# Mutations in a minibinder against a DUF1311 protein

The target is a DUF1311 domain-containing protein from Enterobacterales.

Target sequence: MKIKLLALLICLPVVSFAKEPQTCNSSMQSHPDMIDCIQTSTKKIEDSIKEIITKSGKEYSIDMAFYNSQRKSISERCSLYNSMEGQRTDLIENQCEYDGVEQLNDFIKTYMKTVDNY

Starting binder: NQQQIQAIQQLQQQLQQMYQQIMAQLKAMKAEAEKLRKAGILPEEAKQLEKELDEMMEFVARKHEDAQISLMVQVFMLKN

Backbone model:
């Protein structure tokens, strides 16, 4: 079944003609650019989670109240780093936010697959 | 030190190149599956493969971004 479709794709040529996506590594020249990149990446994941909830939330018993509660918890624990001072604190706090939101996304995806396979 | 920073920055460049190659391959595979589906050749299997490739591209993009953010922060910490 899946092996047959893979066999049909064996002769595909490799084409590396795609627009280069912007990543955080391209922005690491200044502290404000680093923060902006992390926050942009975090927002992309947040928007993805919100889209999942809008389109499929009822089916999986997840809603915006669940998301808002989880997102608030992430911000509260990450804000602990704000008791420190300096430019390092901003980066650490923003990375904490990104990691938290990414972990929430992974949980939602795993939970949905678990429900689908039950 | 400067040697560690340089090594991390070289790794970032290697990861970016690898990411671009993997994504180009996945996009090409998806385009071919789309052609098969539209031509009516194994259309349900092609549709399923398109979905699996989208999921794989999303996973690869997320893991690449995770790695790049972590490495960017590490370079900043070594400089400061």

All structures and binding effects below are computed predictions, not measurements.

## Round 1

Glu58Arg/Lys63Leu is predicted to weaken binding. In the binder's second helix, Glu58 forms a salt bridge with target Lys109, and Lys63 pairs with target Glu102 and Asp106. Arg58 instead brings like charges together, while Leu63 makes no steady contact. Either change could be responsible.

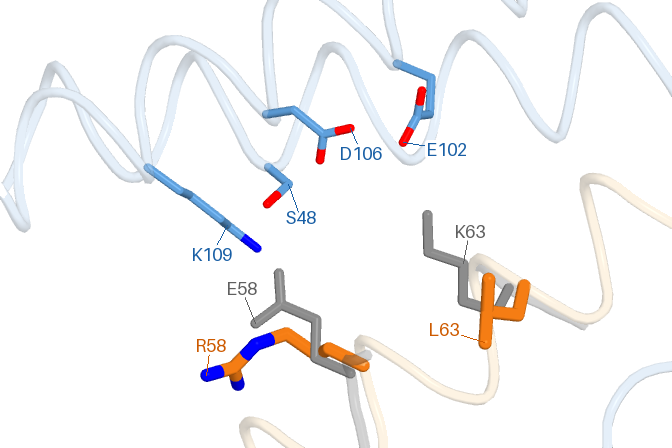
Glu58Arg/Lys63Leu near target Glu102, Asp106 and Lys109, with old side chains gray, new ones orange and target residues blue. Dashes in these pictures mark polar contacts in a single prediction; the description keeps to bonds found in a majority of the models.

## Round 2

Predicted summary for Glu32Gln/Ala46Glu: a neutral change. First-helix Glu32 packs against target Leu9 and Leu12, and second-helix Ala46 grazes target Leu5. The pose shifts and neither replacement holds a contact, suggesting these interactions are dispensable. The parent sequence stays.

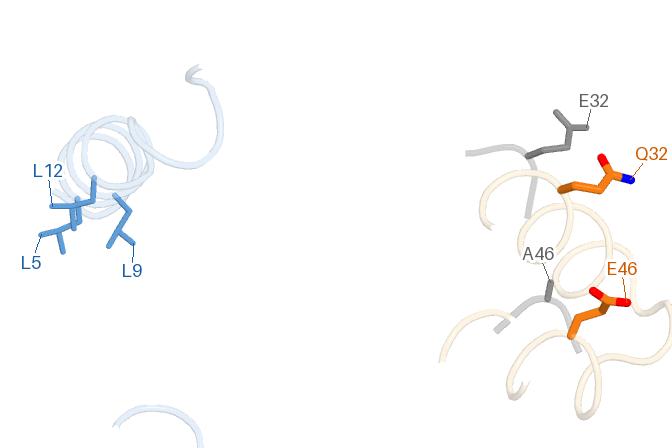
Glu32Gln/Ala46Glu with target Leu5, Leu9 and Leu12.

## Round 3

Set against the parent sequence, Met72Gln is far inferior in predicted binding. Second-helix Met72 rests against target Cys24, Met28, Met34 and Ile38, whereas the variant cannot be placed reliably. A polar amide probably suits this hydrophobic patch poorly.

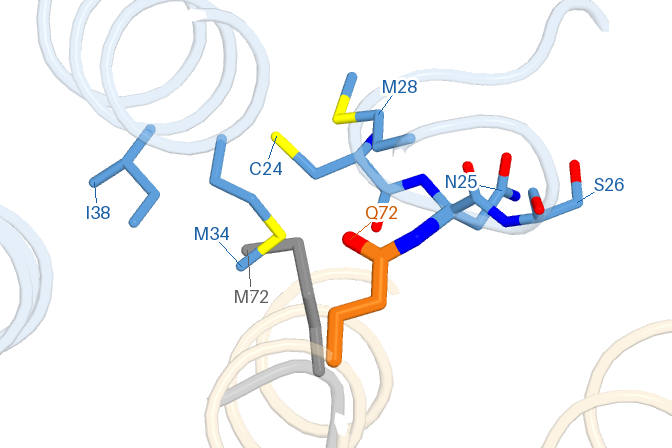
Met72Gln with target Cys24, Met28, Met34 and Ile38.

## Round 4

Glu55Gly is expected to leave binding about as it is. The second helix loses its salt bridge to target Lys113, while binder Val75 reaches target Ser26 in a shifted pose. The bridge appears expendable, but the mutation is not retained.

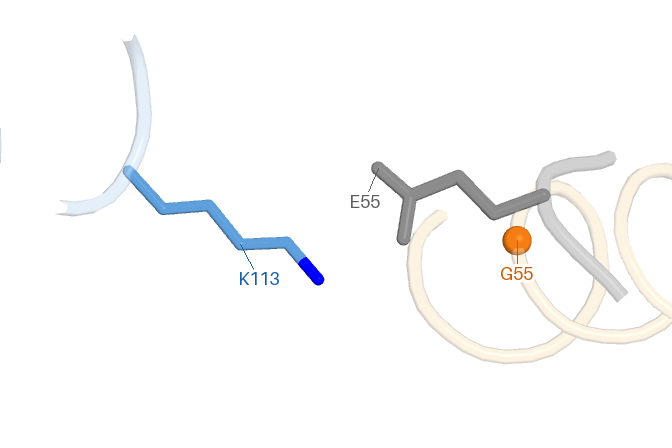
Glu55Gly with target Lys113.

## Round 5

Predicted summary for Lys27Phe/Lys63Tyr: a setback. First-helix position 27 gains packing against target Phe17, but Tyr63 gives up the salt bridges to target Glu102 and Asp106. Together with round 1, this suggests that a positive charge is useful at 63, although neither round isolates it.

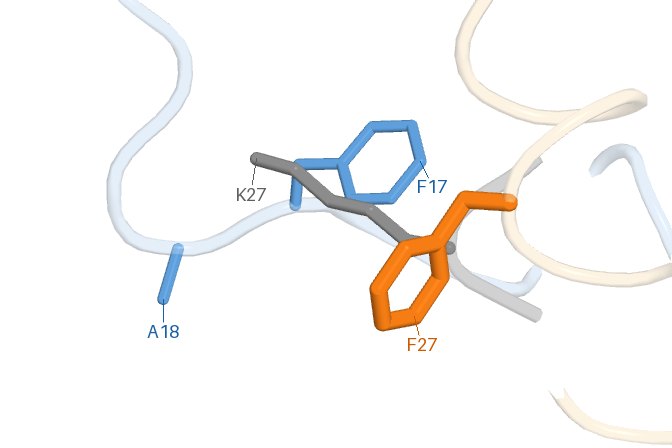
Lys27Phe with target Phe17 and Ala18.

## Round 6

Compared with the parent sequence, Tyr19Val/Glu65Gln has superior predicted binding. First-helix position 19 has no steady contact before or after. In the second helix, Glu65 hydrogen bonds to target Ser41, whereas Gln65 packs against and hydrogen bonds to target Tyr98. The pose shifts, bringing binder Met72 and Val75 onto target Ser26. A neutral amide may be easier to bury than a carboxylate, but the mutations' contributions cannot be separated. Both enter the parent sequence.

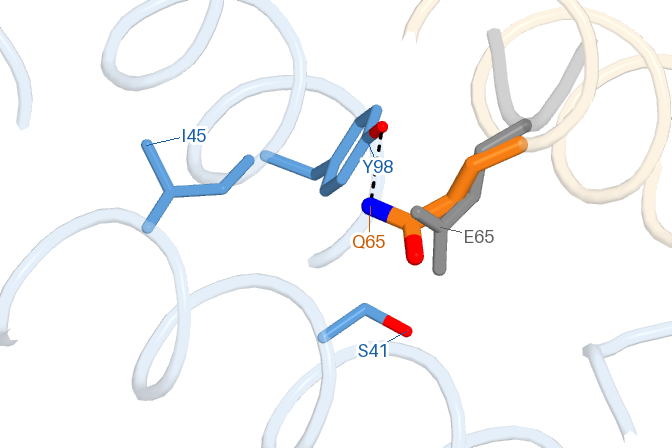
Glu65Gln with target Ser41, Ile45 and Tyr98.

## Round 7

Gln20Lys/Ala28Val has little predicted effect on binding. Neither first-helix position previously holds a steady contact. Lys20 now meets target Ala18 and Val28 brushes target Pro13, apparently adding little. The parent sequence stays.

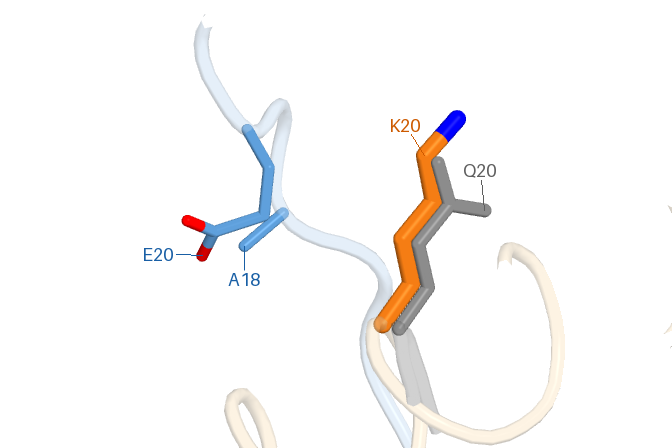
Gln20Lys with target Ala18 and Glu20.

## Round 8

Predicted summary for Gln20Glu: a neutral change. Neither side chain steadily engages the target, and position 20 seems to tolerate either charge. Gln20 is kept.

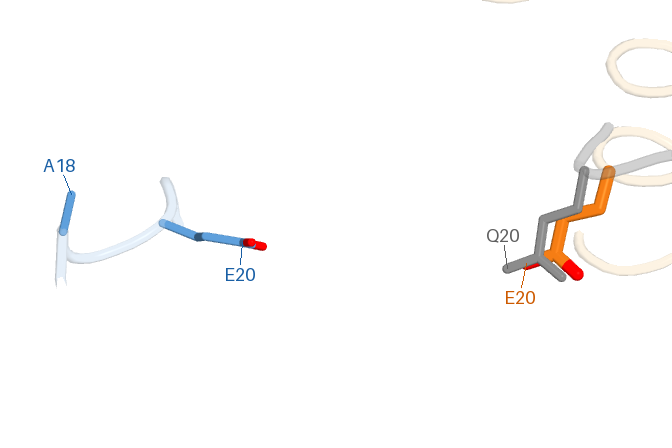
Gln20Glu with target Ala18 and Glu20.

## Round 9

Against the parent sequence, Glu58Lys/Gln68Met shows inferior predicted binding. Second-helix Gln68 only skims target Cys24 and Asn25, while Met68 packs against target Thr23 and Asn25. However, Lys58 loses the salt bridge to target Lys109, and binder Glu55 loses its bridge to target Lys113. As in round 1, charge reversal at 58 is a plausible cost.

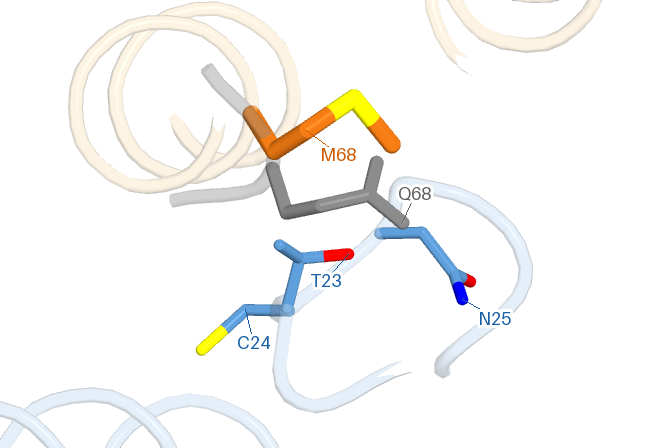
Gln68Met with target Thr23, Cys24 and Asn25.

## Round 10

Glu58Asp/Met72Ile is expected to weaken binding. Asp58 preserves the salt bridge to target Lys109. Ile72 keeps target Cys24, Asn25 and Met34 but loses Ser26, Met28 and Ile38. Its shorter, branched side chain may fill the patch less well, though shortening residue 58 could also matter.

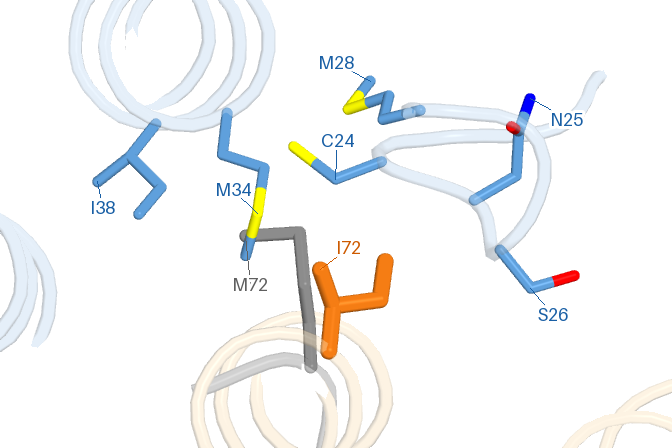
Met72Ile with target Cys24, Asn25, Ser26, Met28, Met34 and Ile38.

## Round 11

Predicted summary for Asp66Gln: an improvement. Second-helix Asp66 hydrogen bonds to target Tyr98 but lies close to the like-charged target Glu102. Gln66 still packs against Tyr98 and now hydrogen bonds to target Asp99. As the pose shifts, binder Gln65 moves its hydrogen bond to target Ser41, and backbone hydrogen bonds with target Arg88 are lost. Relief of repulsion beside this acidic surface probably contributes to the gain. Gln66 joins the parent sequence.

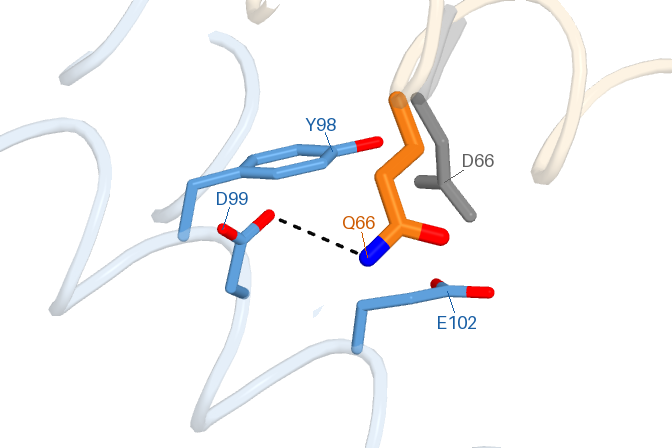
Asp66Gln with target Tyr98, Asp99 and Glu102.

## Round 12

In predicted binding, Gln66Arg/Phe76Lys is about level with the parent sequence. Arg66 forms salt bridges with target Asp99 and Glu102. Near the end of the second helix, Phe76 contacts target His31, Met34, Gln87, Arg88 and Leu91, of which Lys76 keeps only Leu91. Better charge pairing may offset poorer packing. Neither mutation is retained.

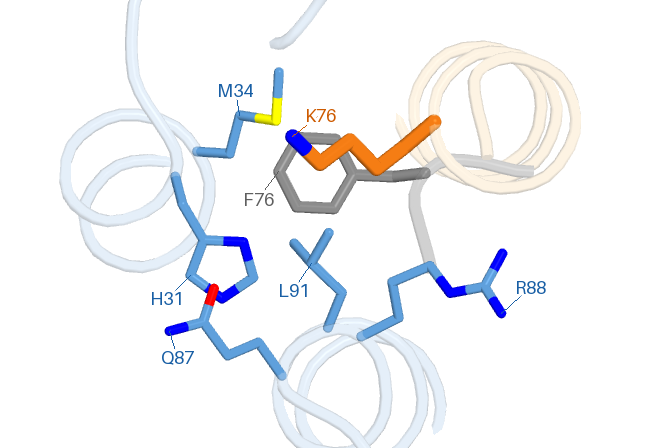
Phe76Lys with target His31, Met34, Gln87, Arg88 and Leu91.

## Round 13

Val73Lys is predicted to weaken binding severely. Second-helix Val73 packs against target Gln95, but the variant has no dependable pose. A long, charged side chain may not fit between the hydrophobic contacts of binder Ile69 and Met77.

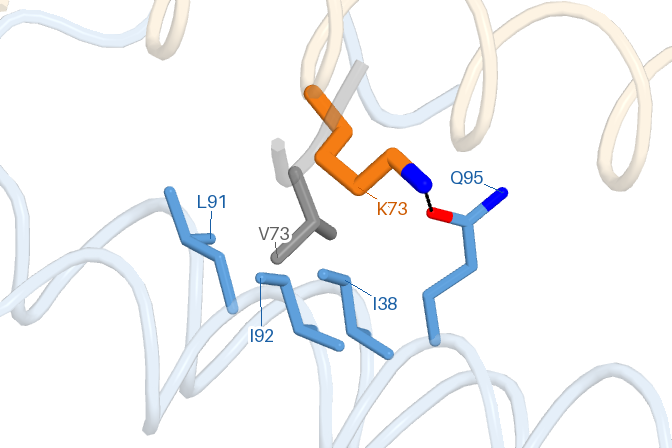
Val73Lys with target Ile38, Leu91, Ile92 and Gln95.

## Round 14

Predicted summary for Gln66His/Met72Leu: a setback. His66 keeps the hydrogen bond to target Asp99 but trades packing on target Tyr98 for Glu102. Leu72 loses target Ser26 and Ile38. The resemblance to round 10 suggests that methionine's reach matters, although His66 may share the cost.

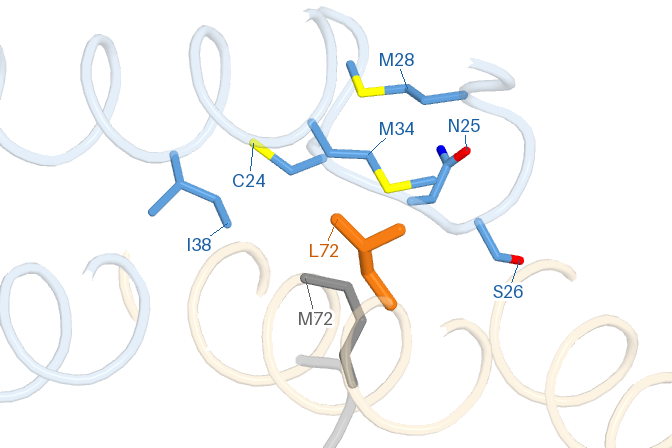
Met72Leu with target Cys24, Asn25, Ser26, Met28, Met34 and Ile38.

## Round 15

Relative to the parent sequence, Glu45Leu/Arg62Tyr is superior in predicted binding. Binder position 45 has no steady contact in either form. Second-helix Arg62 pairs with target Glu102 and Asp106 but sits near the positive target Lys109. Tyr62 instead packs against target Ile45 and Asn105 and makes a backbone hydrogen bond with target Tyr98. Binder Gln9 also gains a hydrogen bond to target Ser26. Aromatic packing without repulsion may outweigh the lost salt bridges, though Leu45 could contribute indirectly. Both mutations are carried forward.

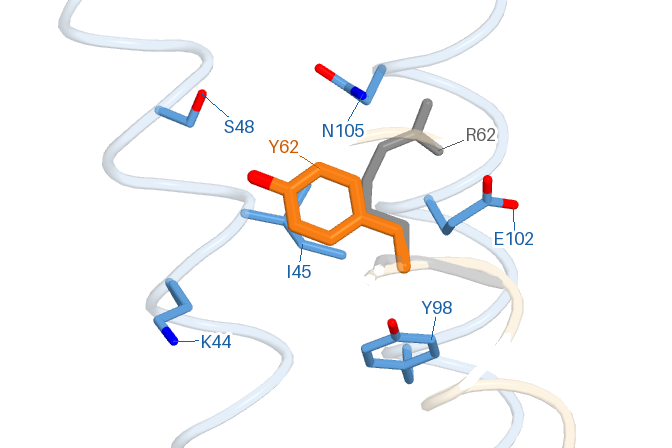
Arg62Tyr, with the old binder laid onto the new pose, beside target Ile45, Tyr98, Glu102 and Asn105.

## Round 16

Leu45Phe/Gln65His is expected to weaken binding greatly. Binder position 45 still has no steady contact. His65 packs against target Thr23, abandoning glutamine's contacts with target Ser41 and Tyr98, and the hydrogen bonds from binder Gln9 and Tyr62 disappear. The rigid ring may disrupt this polar network, but Phe45 cannot be excluded as a cause.

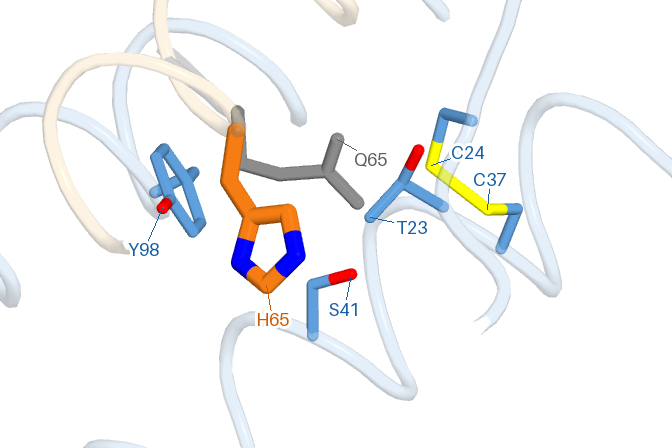
Gln65His with target Thr23, Ser41 and Tyr98.

## Round 17

Predicted summary for Lys27Thr/Val73Ala: a large setback. In the parent sequence, Lys27 has no steady contact and Val73 only lightly touches target Leu91 and Gln95, yet the variant lacks a reliable pose. These sparse contacts do not explain the loss. Taken with round 13, it hints that position 73 needs a closely fitting side chain, although Thr27 may also matter.

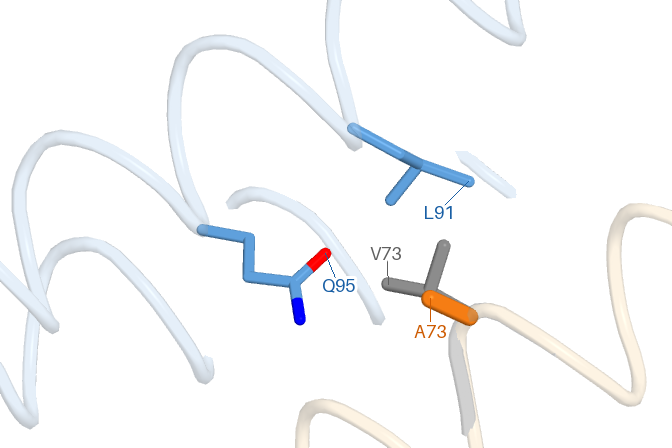
Val73Ala, with the variant laid onto the earlier pose, beside target Leu91 and Gln95.

## Round 18

Set beside the parent sequence, Gln68Asp is inferior in predicted binding. Gln68 grazes target Cys24, and Asp68 just reaches target Thr23, Cys24 and Asn25. Binder Gln9 loses its hydrogen bond to target Ser26, while binder Met72 gains contacts. These changes offer no clear explanation, though aspartate generally favors helices less than glutamine does.

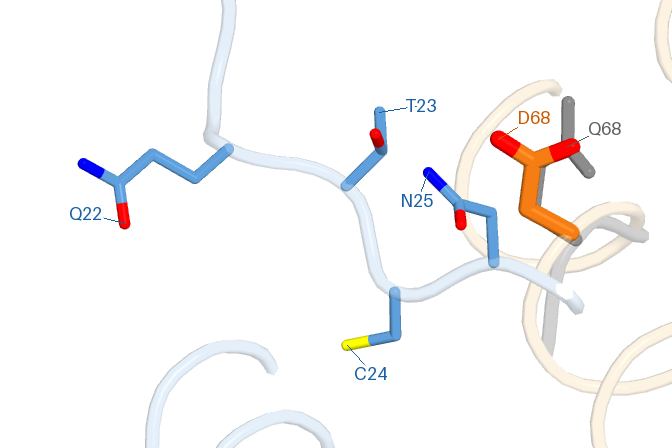
Gln68Asp with target Gln22, Thr23, Cys24 and Asn25.

## Final design

The best design, from round 15, carries Tyr19Val/Glu45Leu/Arg62Tyr/Glu65Gln/Asp66Gln. It has a confidently modeled interface and far better predicted binding than the starting binder.

Final binder: NQQQIQAIQQLQQQLQQMVQQIMAQLKAMKAEAEKLRKAGILPELAKQLEKELDEMMEFVAYKHQQAQISLMVQVFMLKN

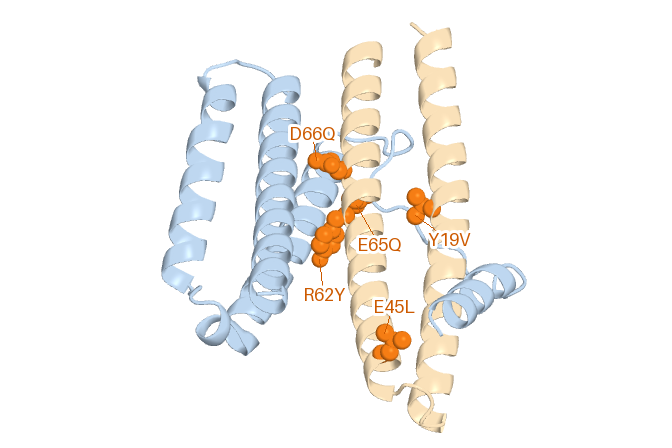
The final complex, with the target pale blue, the binder pale orange and side chains differing from the start as orange spheres.

## What the target favors

The predictions favor an interface carried by the binder's second helix. Met72 supplies a long, flexible, nonpolar side chain for target Cys24, Met34 and Ile38, and Val73 is best kept. Binder Ile69, Phe76 and Met77 extend the packing, although Ile69 and Met77 are untested, and the lysine-for-phenylalanine exchange at 76 is tolerated alongside Arg66.

Around target Ser41, Tyr98 and Asp99, the models favor neutral hydrogen-bonding glutamines at binder positions 65 and 66, with Tyr62 against target Ile45. Binder Glu58 complements target Lys109, and binder Lys63 complements target Glu102. In the first helix, Gln9 and Gln12 hydrogen bond to target Ser26.

The clearest choices to avoid are Gln72, Lys73, Asp66 and Asp68. Paired mutations also argue, less firmly, against a positive charge at 58, an uncharged residue at 63, histidine at 65, branched side chains at 72 and alanine at 73.